# Changes to a minibinder at its interface with FucIase

The starting design was a 66-residue minibinder that laid two helices against FucIase from Actinomycetes. The structures and binding changes described here were all computed, and none was measured.

Target sequence, possibly a single domain of the protein: MARIGVSSISDGRDFVARDLVGHIDDATTALAEALRKEGHEVIVAPEIVWTNELATSQARWLADRRPDLTIFNYAVWAFPHFTMLAAEATPGPLLLMANIDPAQPGMVGMLAGGGGLDQIGRVHSRAWGDIEDPAVRGRVLT

Starting binder: SREELEEAFYYINADYKGLVGMLKFMEENKDDPYIKKIRKKFLPELKEDLKDVKKIRKKLIKLLEQ

Along helix 1, binder Y10, Y11, A14 and D15 met the target around H81, while binder K17 reached target Q119. Binder M22, F25 and M26 gathered around target L111. On helix 2, binder Y34, I38, F42 and L46 covered a nonpolar stretch that included target I100, P105, M107 and V108.

## The middle of helix 1

The first step was K17L, replacing the binder lysine that rested against target Q119. When leucine was introduced, predicted binding improved, and the change was kept. Binder L17 touched the same glutamine. Leucine may have offered a similar hydrocarbon surface without the cost of restraining a long, charged side chain.

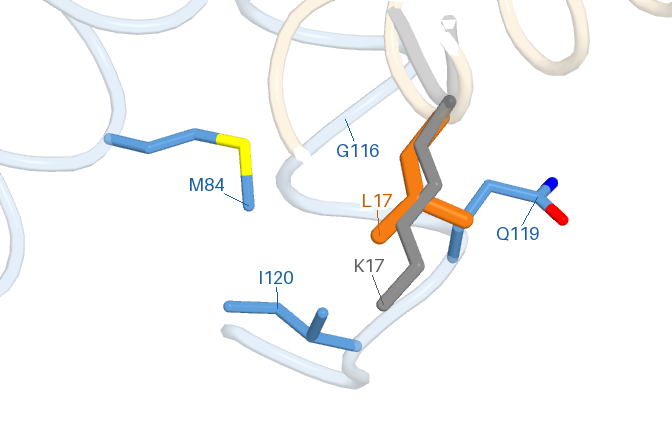
Binder change K17L, with the old side chain in gray, the new one in orange, and target M84, G116, Q119 and I120 in blue. Throughout, dashed lines are the polar contacts of just the one model drawn; the discussion ignores those that don't recur across predictions.

Next came G21N, at a binder glycine that only grazed target G115 and Q119. Versus the best design so far, this variant was predicted to bind worse, so glycine stayed. The asparagine lay against target G115 and hydrogen-bonded to its backbone. That bond apparently did not repay the cost of fitting a side chain so close to the target helix.

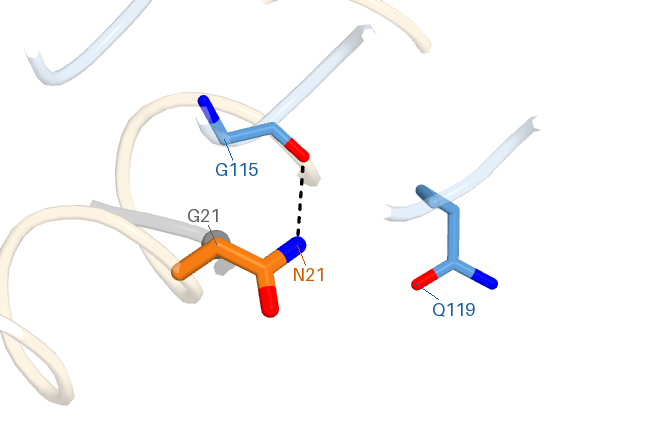
Binder change G21N beside target G115 and Q119.

L17I exchanged the binder leucine touching target Q119 for its isomer. What this did was reduce predicted binding, and leucine was retained. Isoleucine contacted target G116 as well as Q119, but binder I38 lost its contact with target M107. Isoleucine branches nearer the backbone, which may have shifted how the binder sat.

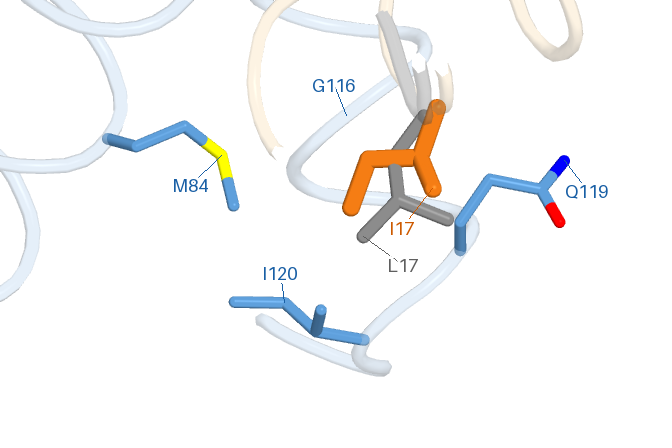
Binder change L17I with target M84, G116, Q119 and I120.

## Both helices and the target surface from P105 to Q119

One step combined L17D, I35F and F42L. Binder L17 had contacted target Q119, binder I35 had brushed target M107 and L111, and binder F42 had covered target P105 and V108. Modeled together, the changes appeared to impair binding severely, and none was kept. No reliable bound arrangement emerged. A charge at position 17, extra bulk at 35 or reduced coverage at 42 could each have contributed.

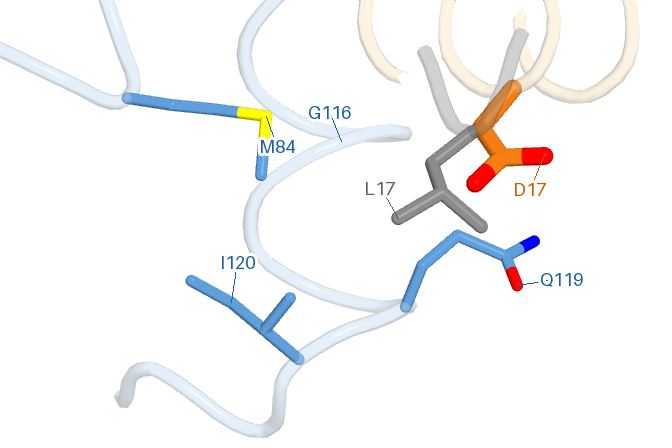
Binder change L17D with target M84, G116, Q119 and I120.

G21I replaced the binder glycine lying lightly against target G115 and Q119. With isoleucine introduced, predicted binding weakened greatly, and the change was dropped. The binder could not be placed with confidence, leaving no new contacts to inspect. A bulky, branched side chain probably had too little room here.

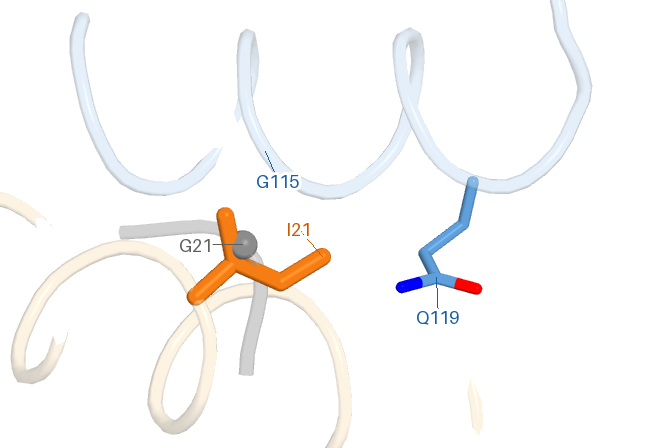
Binder change G21I beside target G115 and Q119.

I35A shortened a binder residue that made only marginal contact with target M107 and L111. Compared with the best design so far, it was expected to bind far worse, so isoleucine remained. The modeled complex was unreliable, and such faint contacts did not explain so large a loss. Binder I35 may have supported the binder's own fold or braced neighbors that touched the target.

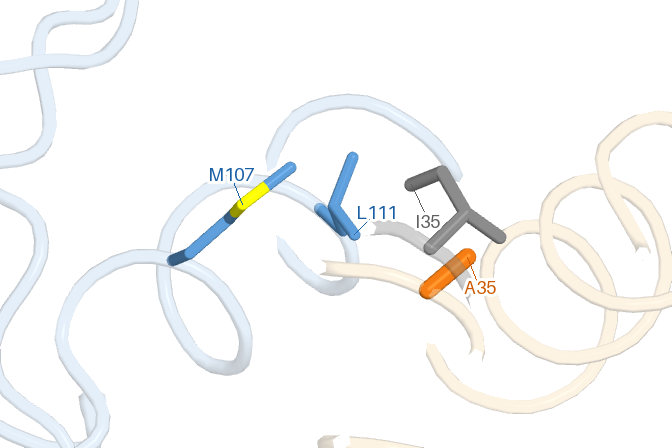
Binder change I35A near target M107 and L111.

Y34Q replaced a binder tyrosine that, at this stage, lay against target I100 and M107. Its effect was to boost predicted binding, and it joined L17 in the best design so far. Glutamine kept those contacts and also reached target W128. A slimmer, flexible polar side chain may have fitted this spot more easily. The tryptophan contact was an uncertain explanation, since tyrosine had also made it in the starting design.

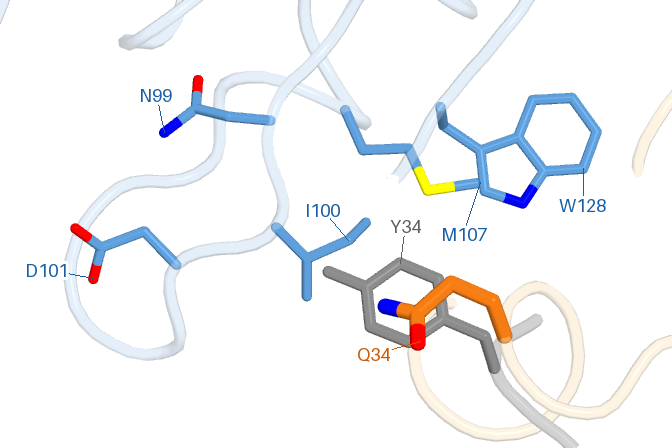
Binder change Y34Q among target N99, I100, D101, M107 and W128.

## Near the target backbone at A112 and P102

G18S added a small side chain where the binder skimmed target P80, L111, A112, G115 and G116. In the model, it appeared to leave binding essentially unaffected, and it was not adopted. Serine nestled against target P80 and A112 and hydrogen-bonded to the backbone of the latter, while binder M22 lost touch with target V108. The gain and loss may have canceled.

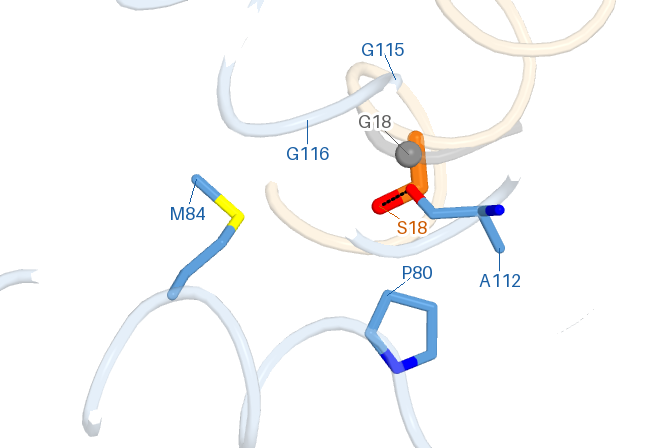
Binder change G18S with target P80, M84, A112, G115 and G116.

K41D reversed the charge of a binder residue that hydrogen-bonded to the backbone of target P102. When aspartate was introduced, predicted binding stayed about the same, and lysine was left in place. Aspartate made no lasting contact with the target. The original bond was probably worth little, perhaps because water could satisfy both partners.

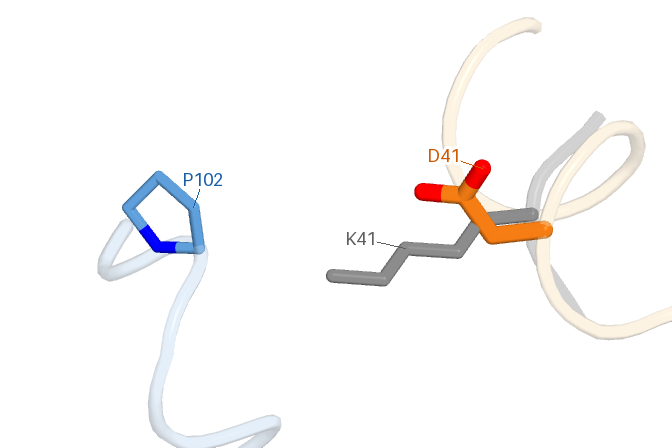
Binder change K41D near target P102.

## The patches around target H81, R126 and V108

A14L, F25Q and L46D were made together. Binder A14 had been touching target H81, binder F25 had lain against target L111, R126 and W128, and binder L46 had met target V108. Versus the best design so far, the combination was predicted to bind about equally well, and it was set aside.

Binder L14 reached target M84 as well as H81, binder Q25 traded ring packing for hydrogen bonds to target D118 and R126, and binder D46 scarcely reached target V108. Binder Y11 gained contact with target L85 but lost a hydrogen bond to target N52, and binder D15 settled against target H81. Gains around position 14 might have offset lost nonpolar contact elsewhere, but the effects could not be separated.

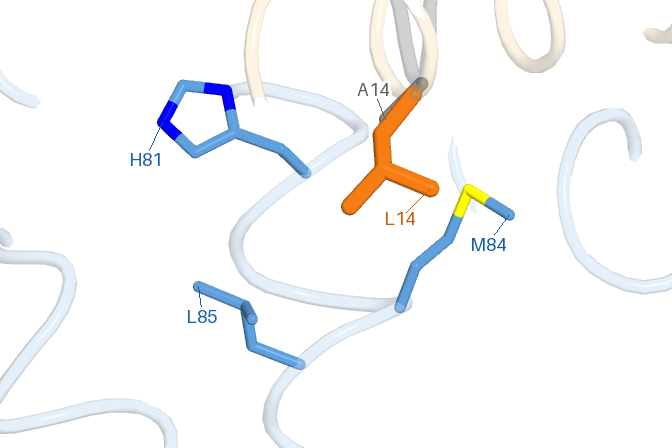
Binder change A14L with target H81, M84 and L85.

The next step, A14M, changed only the binder alanine beside target H81. What methionine did was boost predicted binding by a large margin, and it was carried forward. It spanned target H81, M84 and L85, suggesting that a long, flexible nonpolar chain filled space that alanine had left open.

Its neighbors adjusted too. Binder Y11 gained contact with target L85 as binder Y10 lost it, and binder D15 closed against target H81. The hydrogen bond from binder Y11 to target N52 disappeared, as did the contact between binder F25 and target W128.

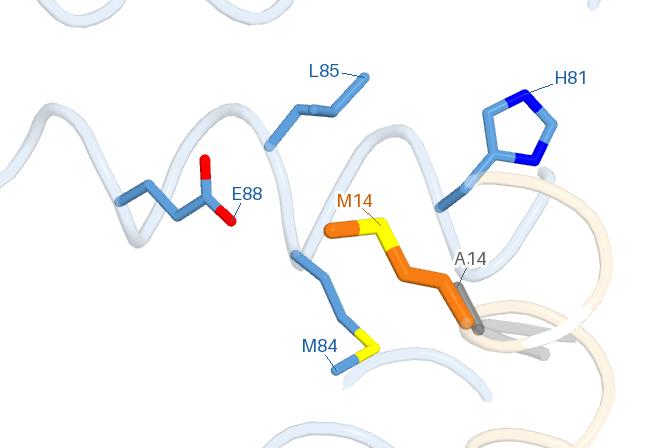
Binder change A14M with target H81, M84, L85 and E88.

F42Y added a hydroxyl to the binder ring covering target P105 and V108. Modeled alone, it appeared to leave binding much as it was, so the best design so far kept phenylalanine. Tyrosine touched the same residues, which suggested that the ring supplied the useful surface and the hydroxyl was simply tolerated.

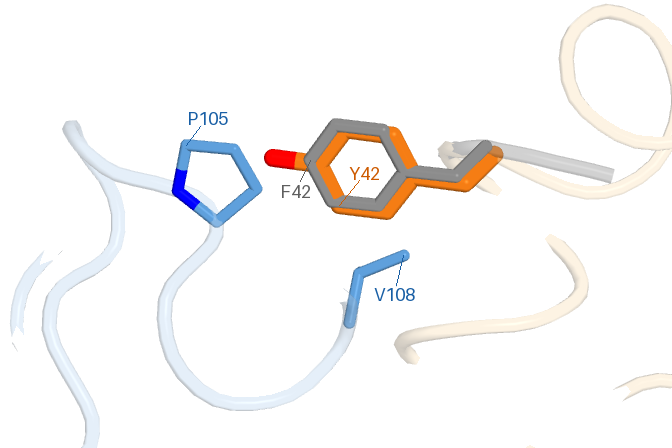
Binder change F42Y against target P105 and V108.

## Across the binding face of the two helices

G21R put a long, charged residue where binder glycine had just reached target G115 and Q119. Once arginine was introduced, computed binding weakened sharply, and the change was discarded. Arginine contacted both residues and hydrogen-bonded to target Q119. However, binder M14 lost target L85, and binder F25 exchanged target R126 for W128. As with asparagine and isoleucine, the likely problem was bulk where the helices needed to approach closely.

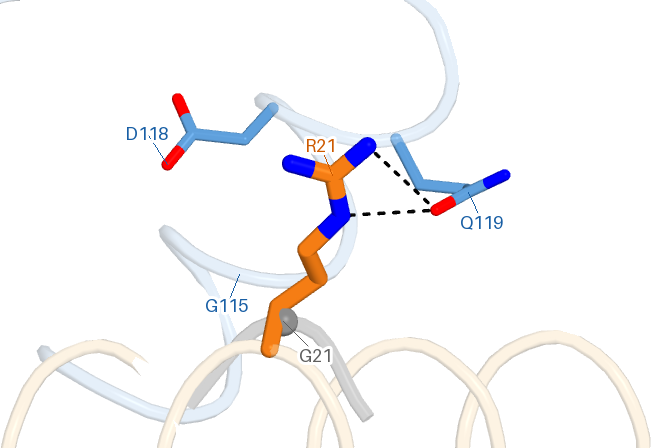
Binder change G21R with target G115, D118 and Q119.

Another step combined Y10K, F42Y and D49M. Binder Y10 had hydrogen-bonded to target E88, binder F42 had rested on target P105 and V108, and binder D49 had lacked a consistent target partner. Against the best design so far, this variant was predicted to bind better, and all three changes were kept.

Binder K10 only brushed target L85 and E88, binder Y42 preserved the ring contacts, and binder M49 reached target W77. Methionine against tryptophan was a plausible source of the gain, as was attraction between lysine and glutamate. F42Y had been neutral alone, but neither of the other changes was isolated.

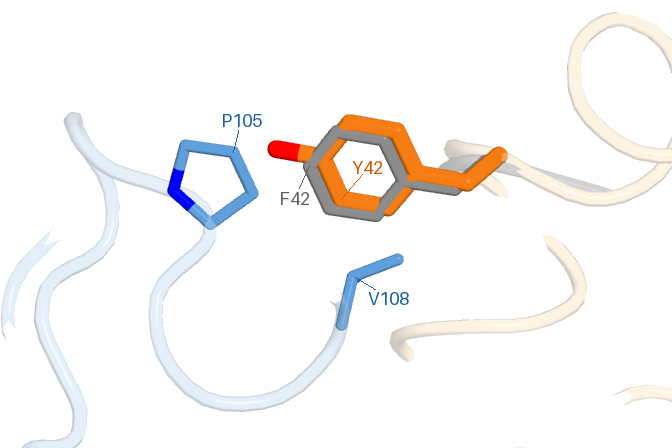
Binder change F42Y beside target P105 and V108.

M22V shortened the binder methionine that spanned target V108, L111 and A112. In effect, this left predicted binding as it was, and methionine stayed. Valine held target L111 and A112 but missed V108. Elsewhere, binder L46 gained target W77 and binder D15 lost target P80. A smaller nonpolar residue seemed sufficient, possibly helped by these adjustments.

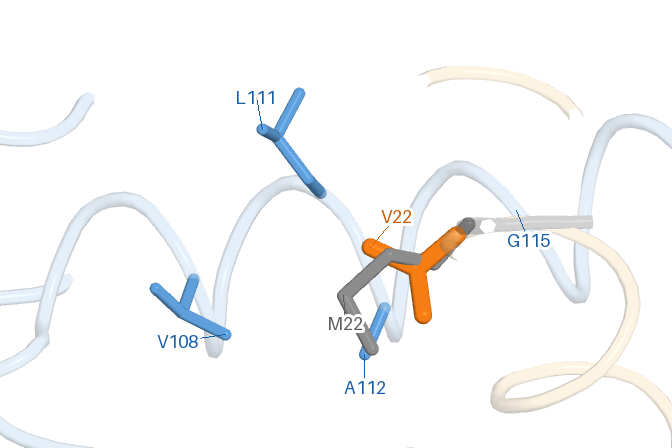
Binder change M22V with target V108, L111, A112 and G115.

G18Y placed a large ring at the binder glycine that lightly touched target P80, L111, A112, G115 and G116. As modeled, it appeared to impair binding greatly, and glycine was retained. Tyrosine pressed against target P80 and A112, while binder D15 lost its packing against target P80 and H81 and its hydrogen bond to the H81 backbone. A space that accepted serine was probably too tight for a ring, which pushed the neighboring aspartate out of position.

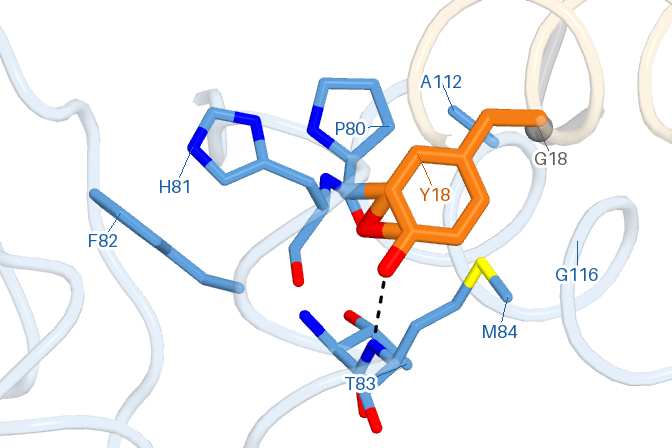
Binder change G18Y among target P80, H81, F82, T83, M84, A112 and G116.

## The whole interface

The best design overall carried Y10K, A14M, K17L, Y34Q, F42Y and D49M. It was predicted to bind far better than the starting design, and its interface was modeled with confidence.

Final binder: SREELEEAFKYINMDYLGLVGMLKFMEENKDDPQIKKIRKKYLPELKEMLKDVKKIRKKLIKLLEQ

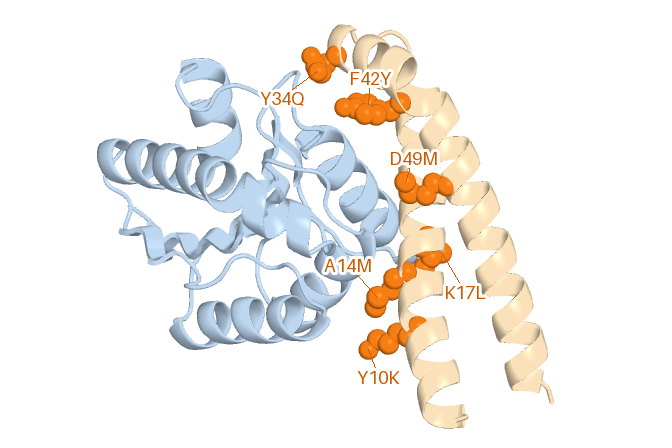
The final complex, with the target in pale blue, the binder in pale orange, and side chains that differ from the start as orange spheres.

The predictions favored nonpolar side chains of suitable shape on helix 1: methionine at binder position 14 across target H81, M84 and L85, and leucine at 17, rather than lysine or isoleucine, against target Q119. Methionine or valine served at binder position 22. Binder Y11 and the hydrogen-bonding D15 also met target H81, though neither was varied, and binder F25 covered target L111.

On helix 2, they favored glutamine over tyrosine at 34 and accepted either phenylalanine or tyrosine at 42. Binder I38, L46 and M49 supplied nonpolar contact with target M107, V108 and W77, respectively, although their separate contributions were untested. The hydrogen bond from binder K41 appeared dispensable.

The predictions argued against replacing binder G21, putting a large residue at 18, or trimming I35 to alanine. All three positions had made only faint contact with the target, and new hydrogen bonds at 21 did not make up for the apparent crowding.